The target was a MafI family immunity protein from Hafnia.

Target sequence: MNIKYQEIENHLSSLLKALEQIFSSSEIAEVHEFIDYGEYGCALDTVMDIITDENKIINNYVLTKIINIYIIMDLDFDIARNKLSKYIIE

Starting nanobody, numbered sequentially along the chain: QVQLQESGGGLVQAGESLRLSCAASGGTSSLYSMGWFRQAPGKEREFVASIVVDRPEGYAMDFVKGRFTISRDNSKNTLYLQMNSLKPEDTAVYYCAAATNFGGGRRPDSYDYWGQGTQVTVSS

Computed backbone of the complex, before any changes:
């Protein structure tokens, strides 16, 4: 496995662990399935869609993990910050 | 530069099957993943299925899971979408897309290359 892809998987796994009390088991499984298929972009988009579509409330710890994944994937992390701003609780 | 060409669309009745093809040419060694999107009239492009070029199996969204299967023929650089048990709501223009880094997401802007689309129309 490419070391960069292994890094992305590690960050995604850490994010899913942080989401275990927020997402349902079926939502976690859906994200995990994308990871298993090597579809890391789809996995991240699925996390974002679940948060926004199901009105999940997250904290800054979860937000920071999401932003870090955007950064290591060379994605525009301001998109994540803007989309999730109304779902954050201190 | 990668070029994508879809074929296999057409008019079918509900319950019938179609197989879409997408031939890839050019610098295809740079591709990480390929996928299918669809766009019904008045709607945004919707992610349907994708496959990482080095993996044997692809992923399909729940709304088509069990009916649509994505696959790829490595020897021909050709992506397929087998569509079974078609429903009128599957009517759309179907687009092939490809991404070079970390795979495309579920969003159209994550894909670097696009085909022109092929029309699938399912009558009741």
């Amino acid at each position: 496995m490419n070391i960069k892809y292994q890094e992305i998987e590690n960050h995604l796994s850490s994010l899913l662990k942080a989401l275990e009390q927020i997402f349902s088991s079926s939502e976690i499984a859906e994200v995990h399935e994308f990871i298993d298929y090597g579809e890391y972009g789809c996995a991240l988009d699925t996390v974002m869609d679940i948060i926004t579509d199901e009105n999940k409330i997250i904290n800054n710890y979860v937000l920071t993990k999401i932003i870090n994944i955007y950064i290591i994937m060379d994605l525009d992390f301001d998109i994540a910050r803007n989309k999730l701003s109304k779902y954050i609780i201190e | 530069q990668v070029q994508l060409q879809e074929s296999g669309g057409g008019l079918v009745q509900a319950g019938e099957s179609l197989r879409l093809s997408c031939a890839a040419s050019g610098g295809t060694s740079s591709l990480y993943s390929m996928g299918w999107f669809r766009q019904a009239p008045g709607k945004e492009r919707e992610f349907v299925a994708s496959i990482v070029v080095d993996r044997p199996e692809g992923y399909a969204m729940d709304f088509v899971k069990g009916r649509f299967t994505i696959s790829r023929d490595n020897s021909k650089n050709t992506l397929y979408l087998q569509m079974n048990s078609l429903k009128p709501e599957d009517t759309a223009v179907y687009y092939c897309a490809a991404a070079t880094n970390f795979g495309g997401g579920r969003r159209p802007d994550s894909y670097d290359y696009w085909g022109q689309g092929t029309q699938v129309t399912v009558s009741s």

The structures and binding outcomes described here all came from computation, and none was measured.

The first variant made two changes to the nanobody, G58V in CDR2 and F102D in CDR3. G58 had only grazed the target's Y37, while F102 lay against its K4, Y5, I8 and M73. The variant heavily underperformed the starting design in silico and had no reliable binding pose. Putting a charge on that largely hydrophobic patch was probably costly, though the valine may have shared the blame.

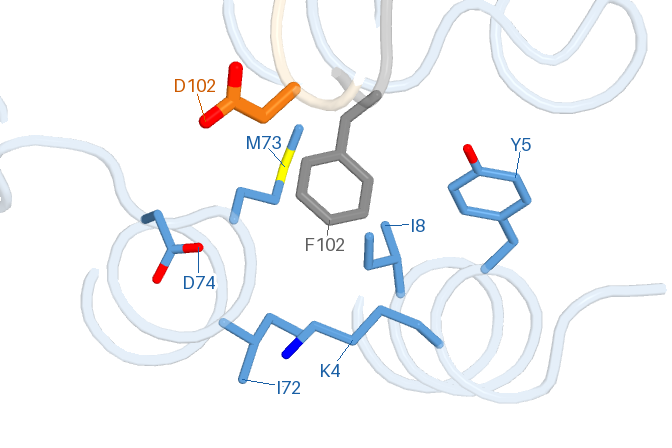
F102D beside target K4, Y5, I8 and M73, with the old side chain in gray, the new one in orange and target residues in blue. In every panel, a dashed line is a polar contact in that particular model; a bond that most other predictions lack is treated as absent in the text.

Next came E57Y in CDR2 and G104W in CDR3. E57 had brushed the target's Y37, and G104 its E39, G41 and C42. The calculation strongly disfavored the pair and could not place the nanobody with confidence. Perhaps tryptophan found no room where glycine had approached the target.

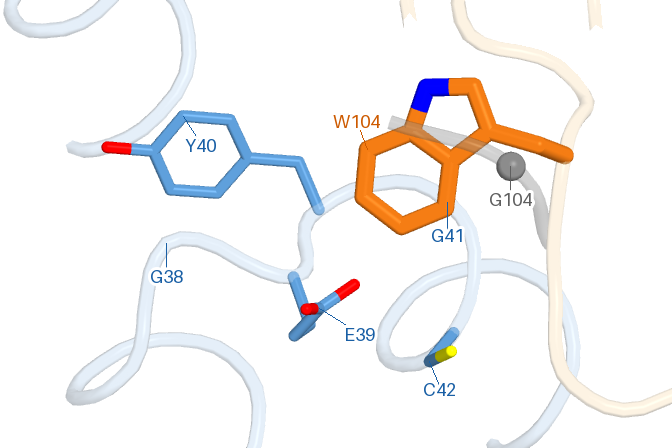
G104W near target E39, G41 and C42.

Another variant combined I51M and Y59H in CDR2 with G104E. The backbone of I51 had hydrogen-bonded to the target's E39, Y59 had rested on its E33, F34 and Y37, and G104 lay near its E39. The predicted effect was negative, with no dependable pose. A glutamate beside E39 may have been repelled, and histidine offered less hydrophobic surface than tyrosine.

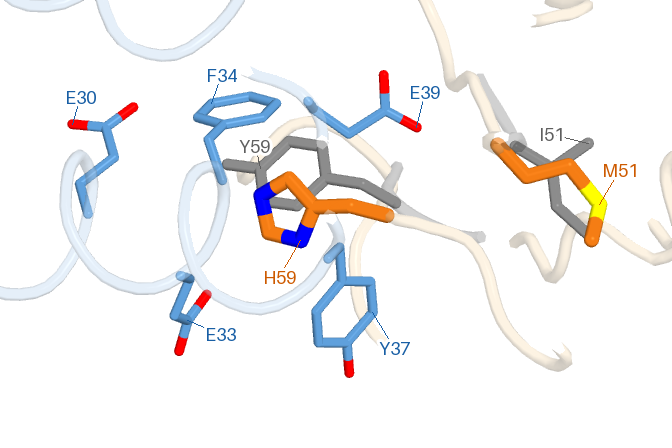
Y59H and I51M with target E33, F34, Y37 and E39.

R55N and G58F both fell in CDR2, where R55 had hydrogen-bonded to the backbone of target D36 and G58 skirted target Y37. This variant underperformed in silico, and its placement was uncertain. Asparagine may have been too short for the bond, or phenylalanine too bulky for the loop.

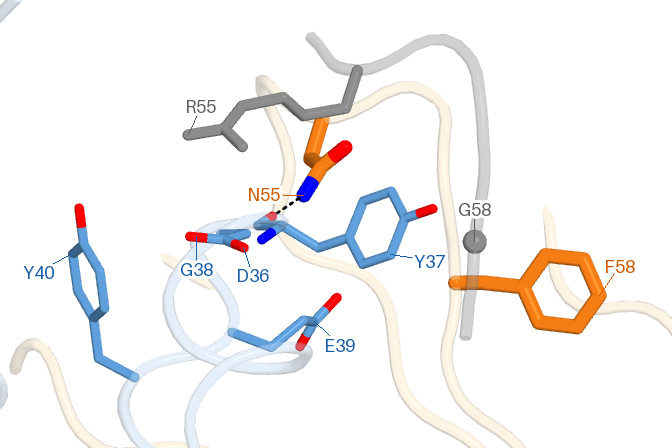
R55N and G58F near target D36 and Y37.

G58S then altered that glycine beside target Y37 on its own. It was predicted to be harmful, again without a trustworthy pose. Since even serine was costly, the loop may have needed a backbone shape that glycine adopts most easily.

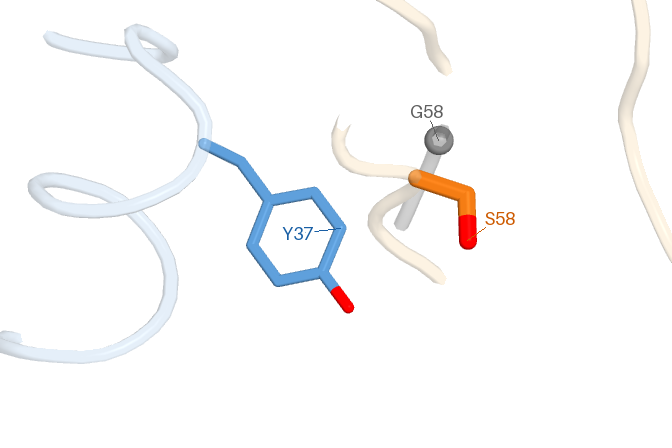
G58S next to target Y37.

In CDR1, Y32R replaced a tyrosine that had leaned on the target's Y5 and hydrogen-bonded to the backbone of its G38. The calculation strongly favored this change, and the variant became the best design so far. R32 only skimmed Y5, and CDR2 rearranged: V52 moved from target G38 and E39 to Y5, R55 reached G38, and Y59 reached E39, while I51 lost its bond. These contacts did not explain the gain, though added positive charge may have suited the acidic surface.

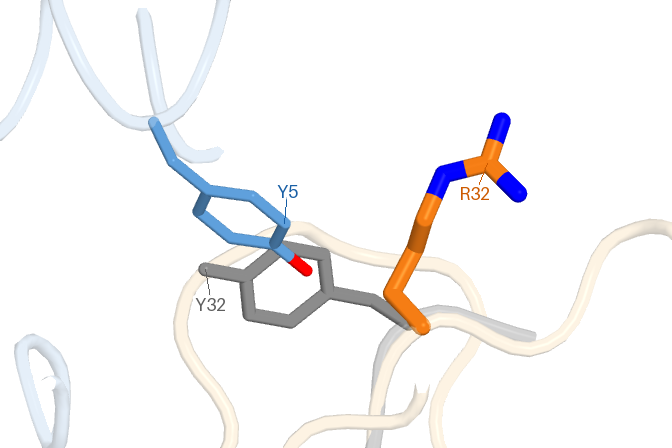
Y32R beside target Y5.

With R32 in place, a variant tried S50I and R55F in CDR2 and N101F in CDR3. S50 had hydrogen-bonded to target E39, R55 had bonded to the backbone of Y37 and lain against G38, and N101 had touched D74 and L75. The predicted effect was strongly negative, and no clear pose emerged. Losing two hydrogen-bonding side chains while adding bulk was a plausible cause.

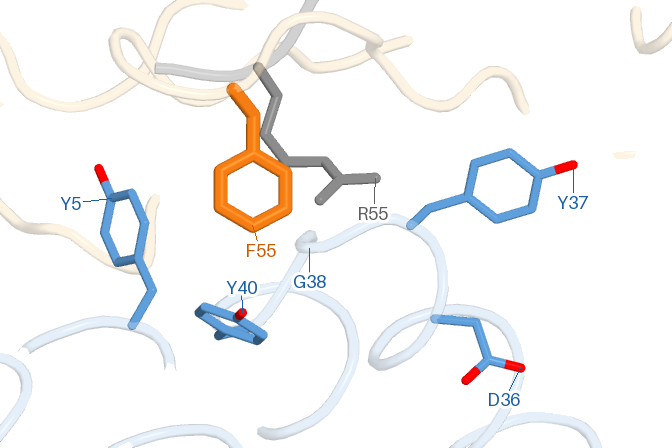
R55F among target D36, Y37 and G38.

R106K and R107I changed neighbors in CDR3. R106 had hydrogen-bonded to the target's C42, D45 and T46 and formed a salt bridge with its D49. R107 had rested on target D45, near the like charge of K83. The variant fell far short of the best design so far in silico. K106 kept the bonds to D45 and T46, and I107 still met D45, but the C42 bond and the salt bridge disappeared. Leaving D49 without a partner probably mattered.

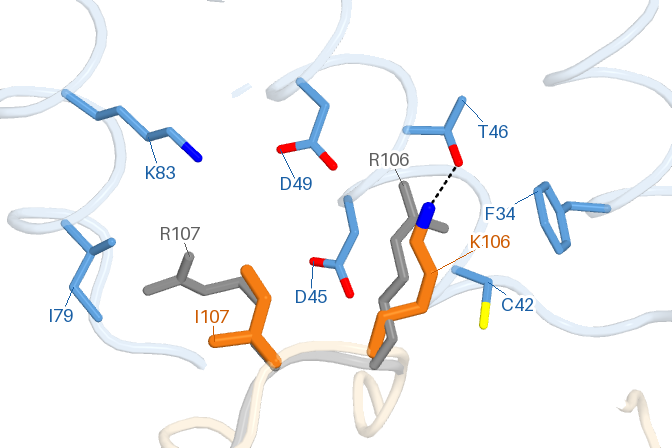
R106K and R107I with target C42, D45, T46, D49 and K83.

R106K was also paired with N101G, so the arginine bridging to target D49 was changed along with the asparagine on target D74 and L75. This combination was predicted to be helpful, and both changes were carried forward. The pose shifted, leaving G101 just within reach of target Y5. K106 lay along F34, C42 and D45 and this time held the D49 salt bridge. R32 settled onto Y5 and bonded to the G38 backbone, and I51 regained its bond to E39. Glycine may have let the loop reseat, but neither change was tested alone.

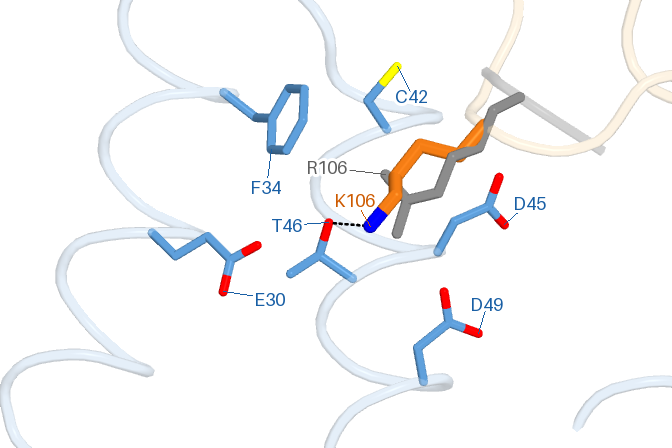
R106K with target F34, C42, D45, T46 and D49.

On that design, R32L and R55S replaced two arginines. R32 had engaged target Y5 and the G38 backbone, and R55 the D36 backbone. The pair was strongly disfavored by the calculation and yielded no credible pose. Leucine could not make those side-chain hydrogen bonds and serine had little reach, which, with two positive charges lost, may account for it.

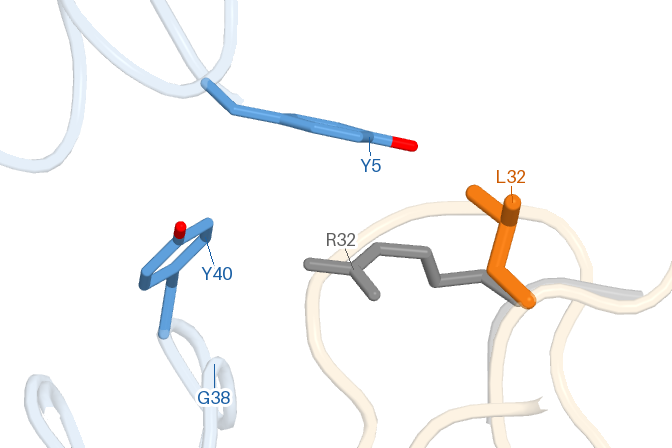
R32L near target Y5 and G38.

D54R changed a CDR2 residue with no lasting target contact, while K106R restored arginine at the position facing target F34, C42, D45, T46 and D49. Together they were predicted to be very harmful, and the pose was unresolved. Arginine had served at 106 earlier, so either D54 supported its own loop or the shifted pose suited lysine better.

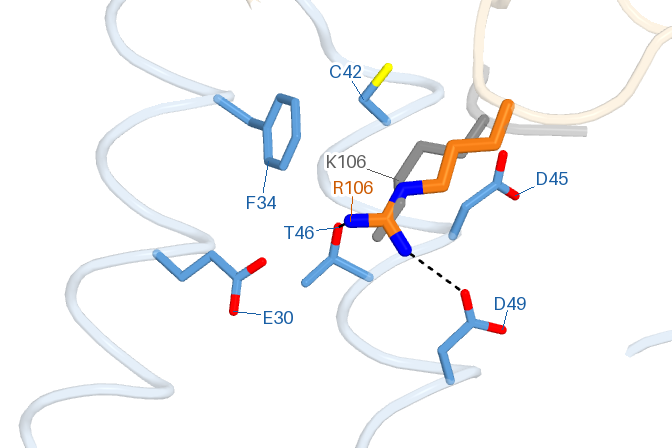
K106R facing target D45, T46 and D49.

A further variant joined I51L and Y59N with G105S in CDR3. I51 had bonded to target E39, Y59 had covered E33, F34 and Y37, and G105 had hovered by G41, C42 and D45. It underperformed by a wide margin in silico. S105 gained a hydrogen bond to D45, but L51 and N59 scarcely reached the target, and R32 and V52 lost their grip on G38. The nanobody's M61 took over the patch that Y59 had covered, apparently without making up for the losses.

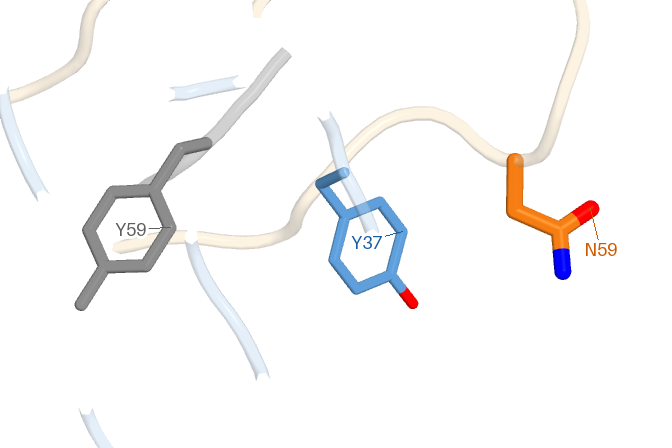
Y59N beside target Y37.

G105Y alone put a large ring where glycine had lightly met target G41, C42 and D45. The predicted effect was sharply negative. Y105 nevertheless packed against G41, D45, M73 and L75, and new hydrogen bonds formed elsewhere to E39 and Y5. The contacts offered no explanation, although the loop may have relied on glycine's flexibility.

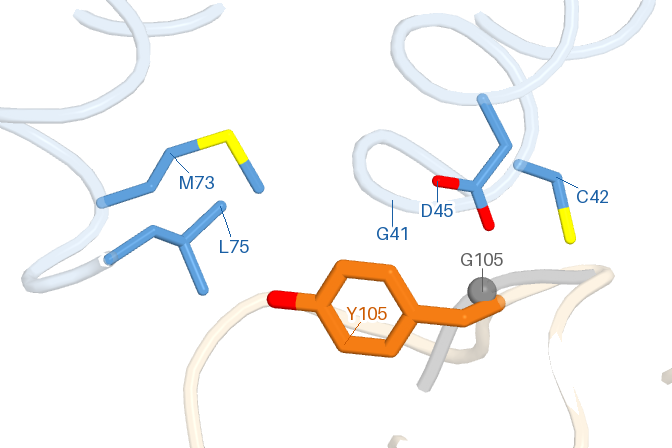
G105Y among target G41, D45, M73 and L75.

Y59H returned, now with R107Y. Y59 had sat on target E33, F34 and Y37, and R107 near target K83. The calculation heavily disfavored the variant and found no convincing pose. A more polar ring at 59 and the loss of a positive charge at 107 could each have contributed.

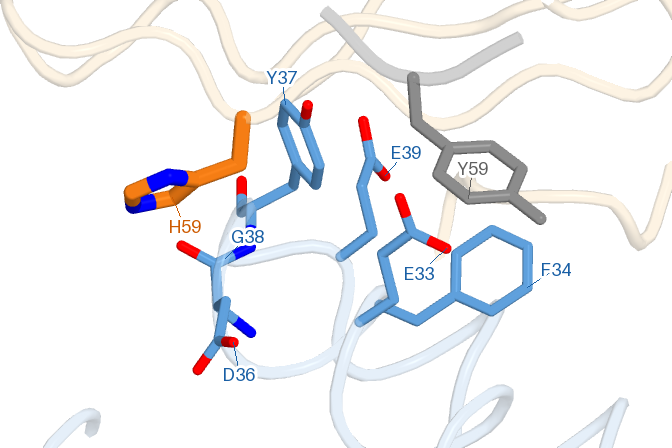
Y59H with target E33, F34 and Y37.

S50D and R55L replaced the hydrogen-bond partners of target E39 and the D36 backbone, respectively. They were predicted to be highly harmful, leaving the placement in doubt. Aspartate probably repelled E39, and leucine could not supply arginine's bond.

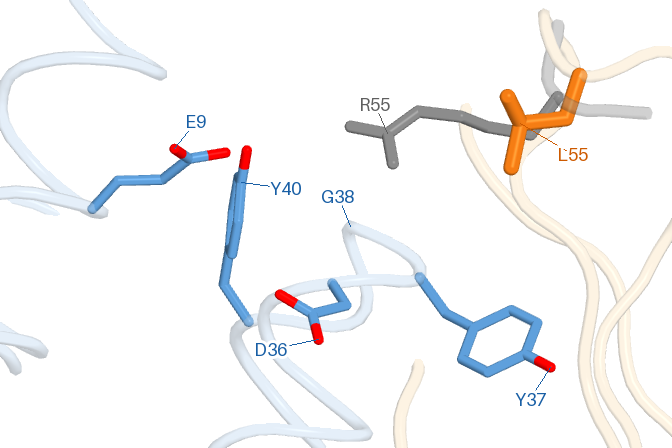
R55L near target D36, Y37 and G38.

Another variant brought together S50A, Y59L and R107K. S50 had bonded to target E39, Y59 had lain over E33, F34 and Y37, and R107 had been close to K83. It outperformed the best design so far in silico, and all three changes were kept. A50 nestled against E39, which gained a hydrogen bond from the V52 backbone, and L59 covered the same patch as tyrosine had. K107 rested on D45 and took over the D49 salt bridge from K106, though the nanobody's D62 came near the like charge of target E30. Preserved hydrophobic cover and a better-placed charge may explain the gain, but no single change could be credited.

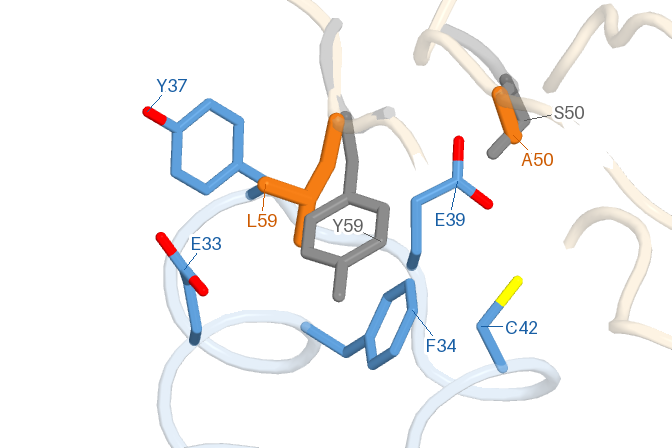
Y59L and S50A with target E33, F34, Y37 and E39.

That variant was the best overall, carrying Y32R, S50A, Y59L, N101G, R106K and R107K. It had a confidently modelled interface and far outperformed the starting design in silico.

Final sequence: QVQLQESGGGLVQAGESLRLSCAASGGTSSLRSMGWFRQAPGKEREFVAAIVVDRPEGLAMDFVKGRFTISRDNSKNTLYLQMNSLKPEDTAVYYCAAATGFGGGKKPDSYDYWGQGTQVTVSS

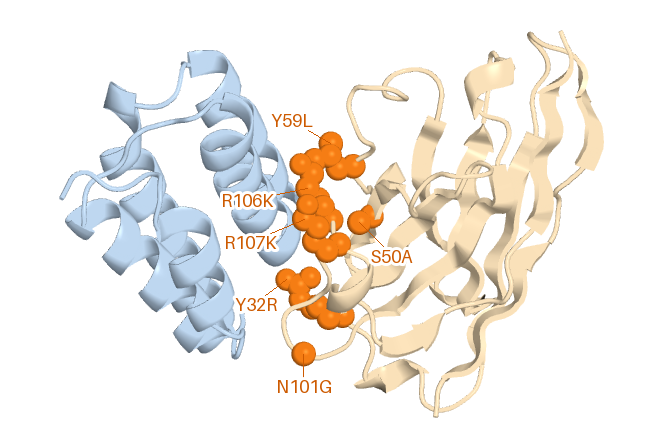
The whole final complex, with the target in pale blue, the nanobody in pale orange and the changed side chains as orange spheres.

For this target, the predictions favored hydrophobic cover from nanobody F102 on target Y5, I8 and M73, from F47 on F34 and C42, and from leucine or tyrosine at 59 on F34 and Y37. Around that, they favored long, positive side chains: R32 and R55 reaching the target's backbone at G38 and D36, K65 pairing with E33, and lysines at 106 and 107 along D45, T46 and D49. Target E39 was best met by the backbone of nanobody residues 51 and 52, with a small, uncharged residue at 50.

The predictions argued most directly against replacing the nanobody's G58 or G105. On the weaker evidence of combined changes, they also disfavored replacing G104 or R55, putting histidine or asparagine at 59, placing acidic residues at 50 or 102, and removing the positive charge at 107.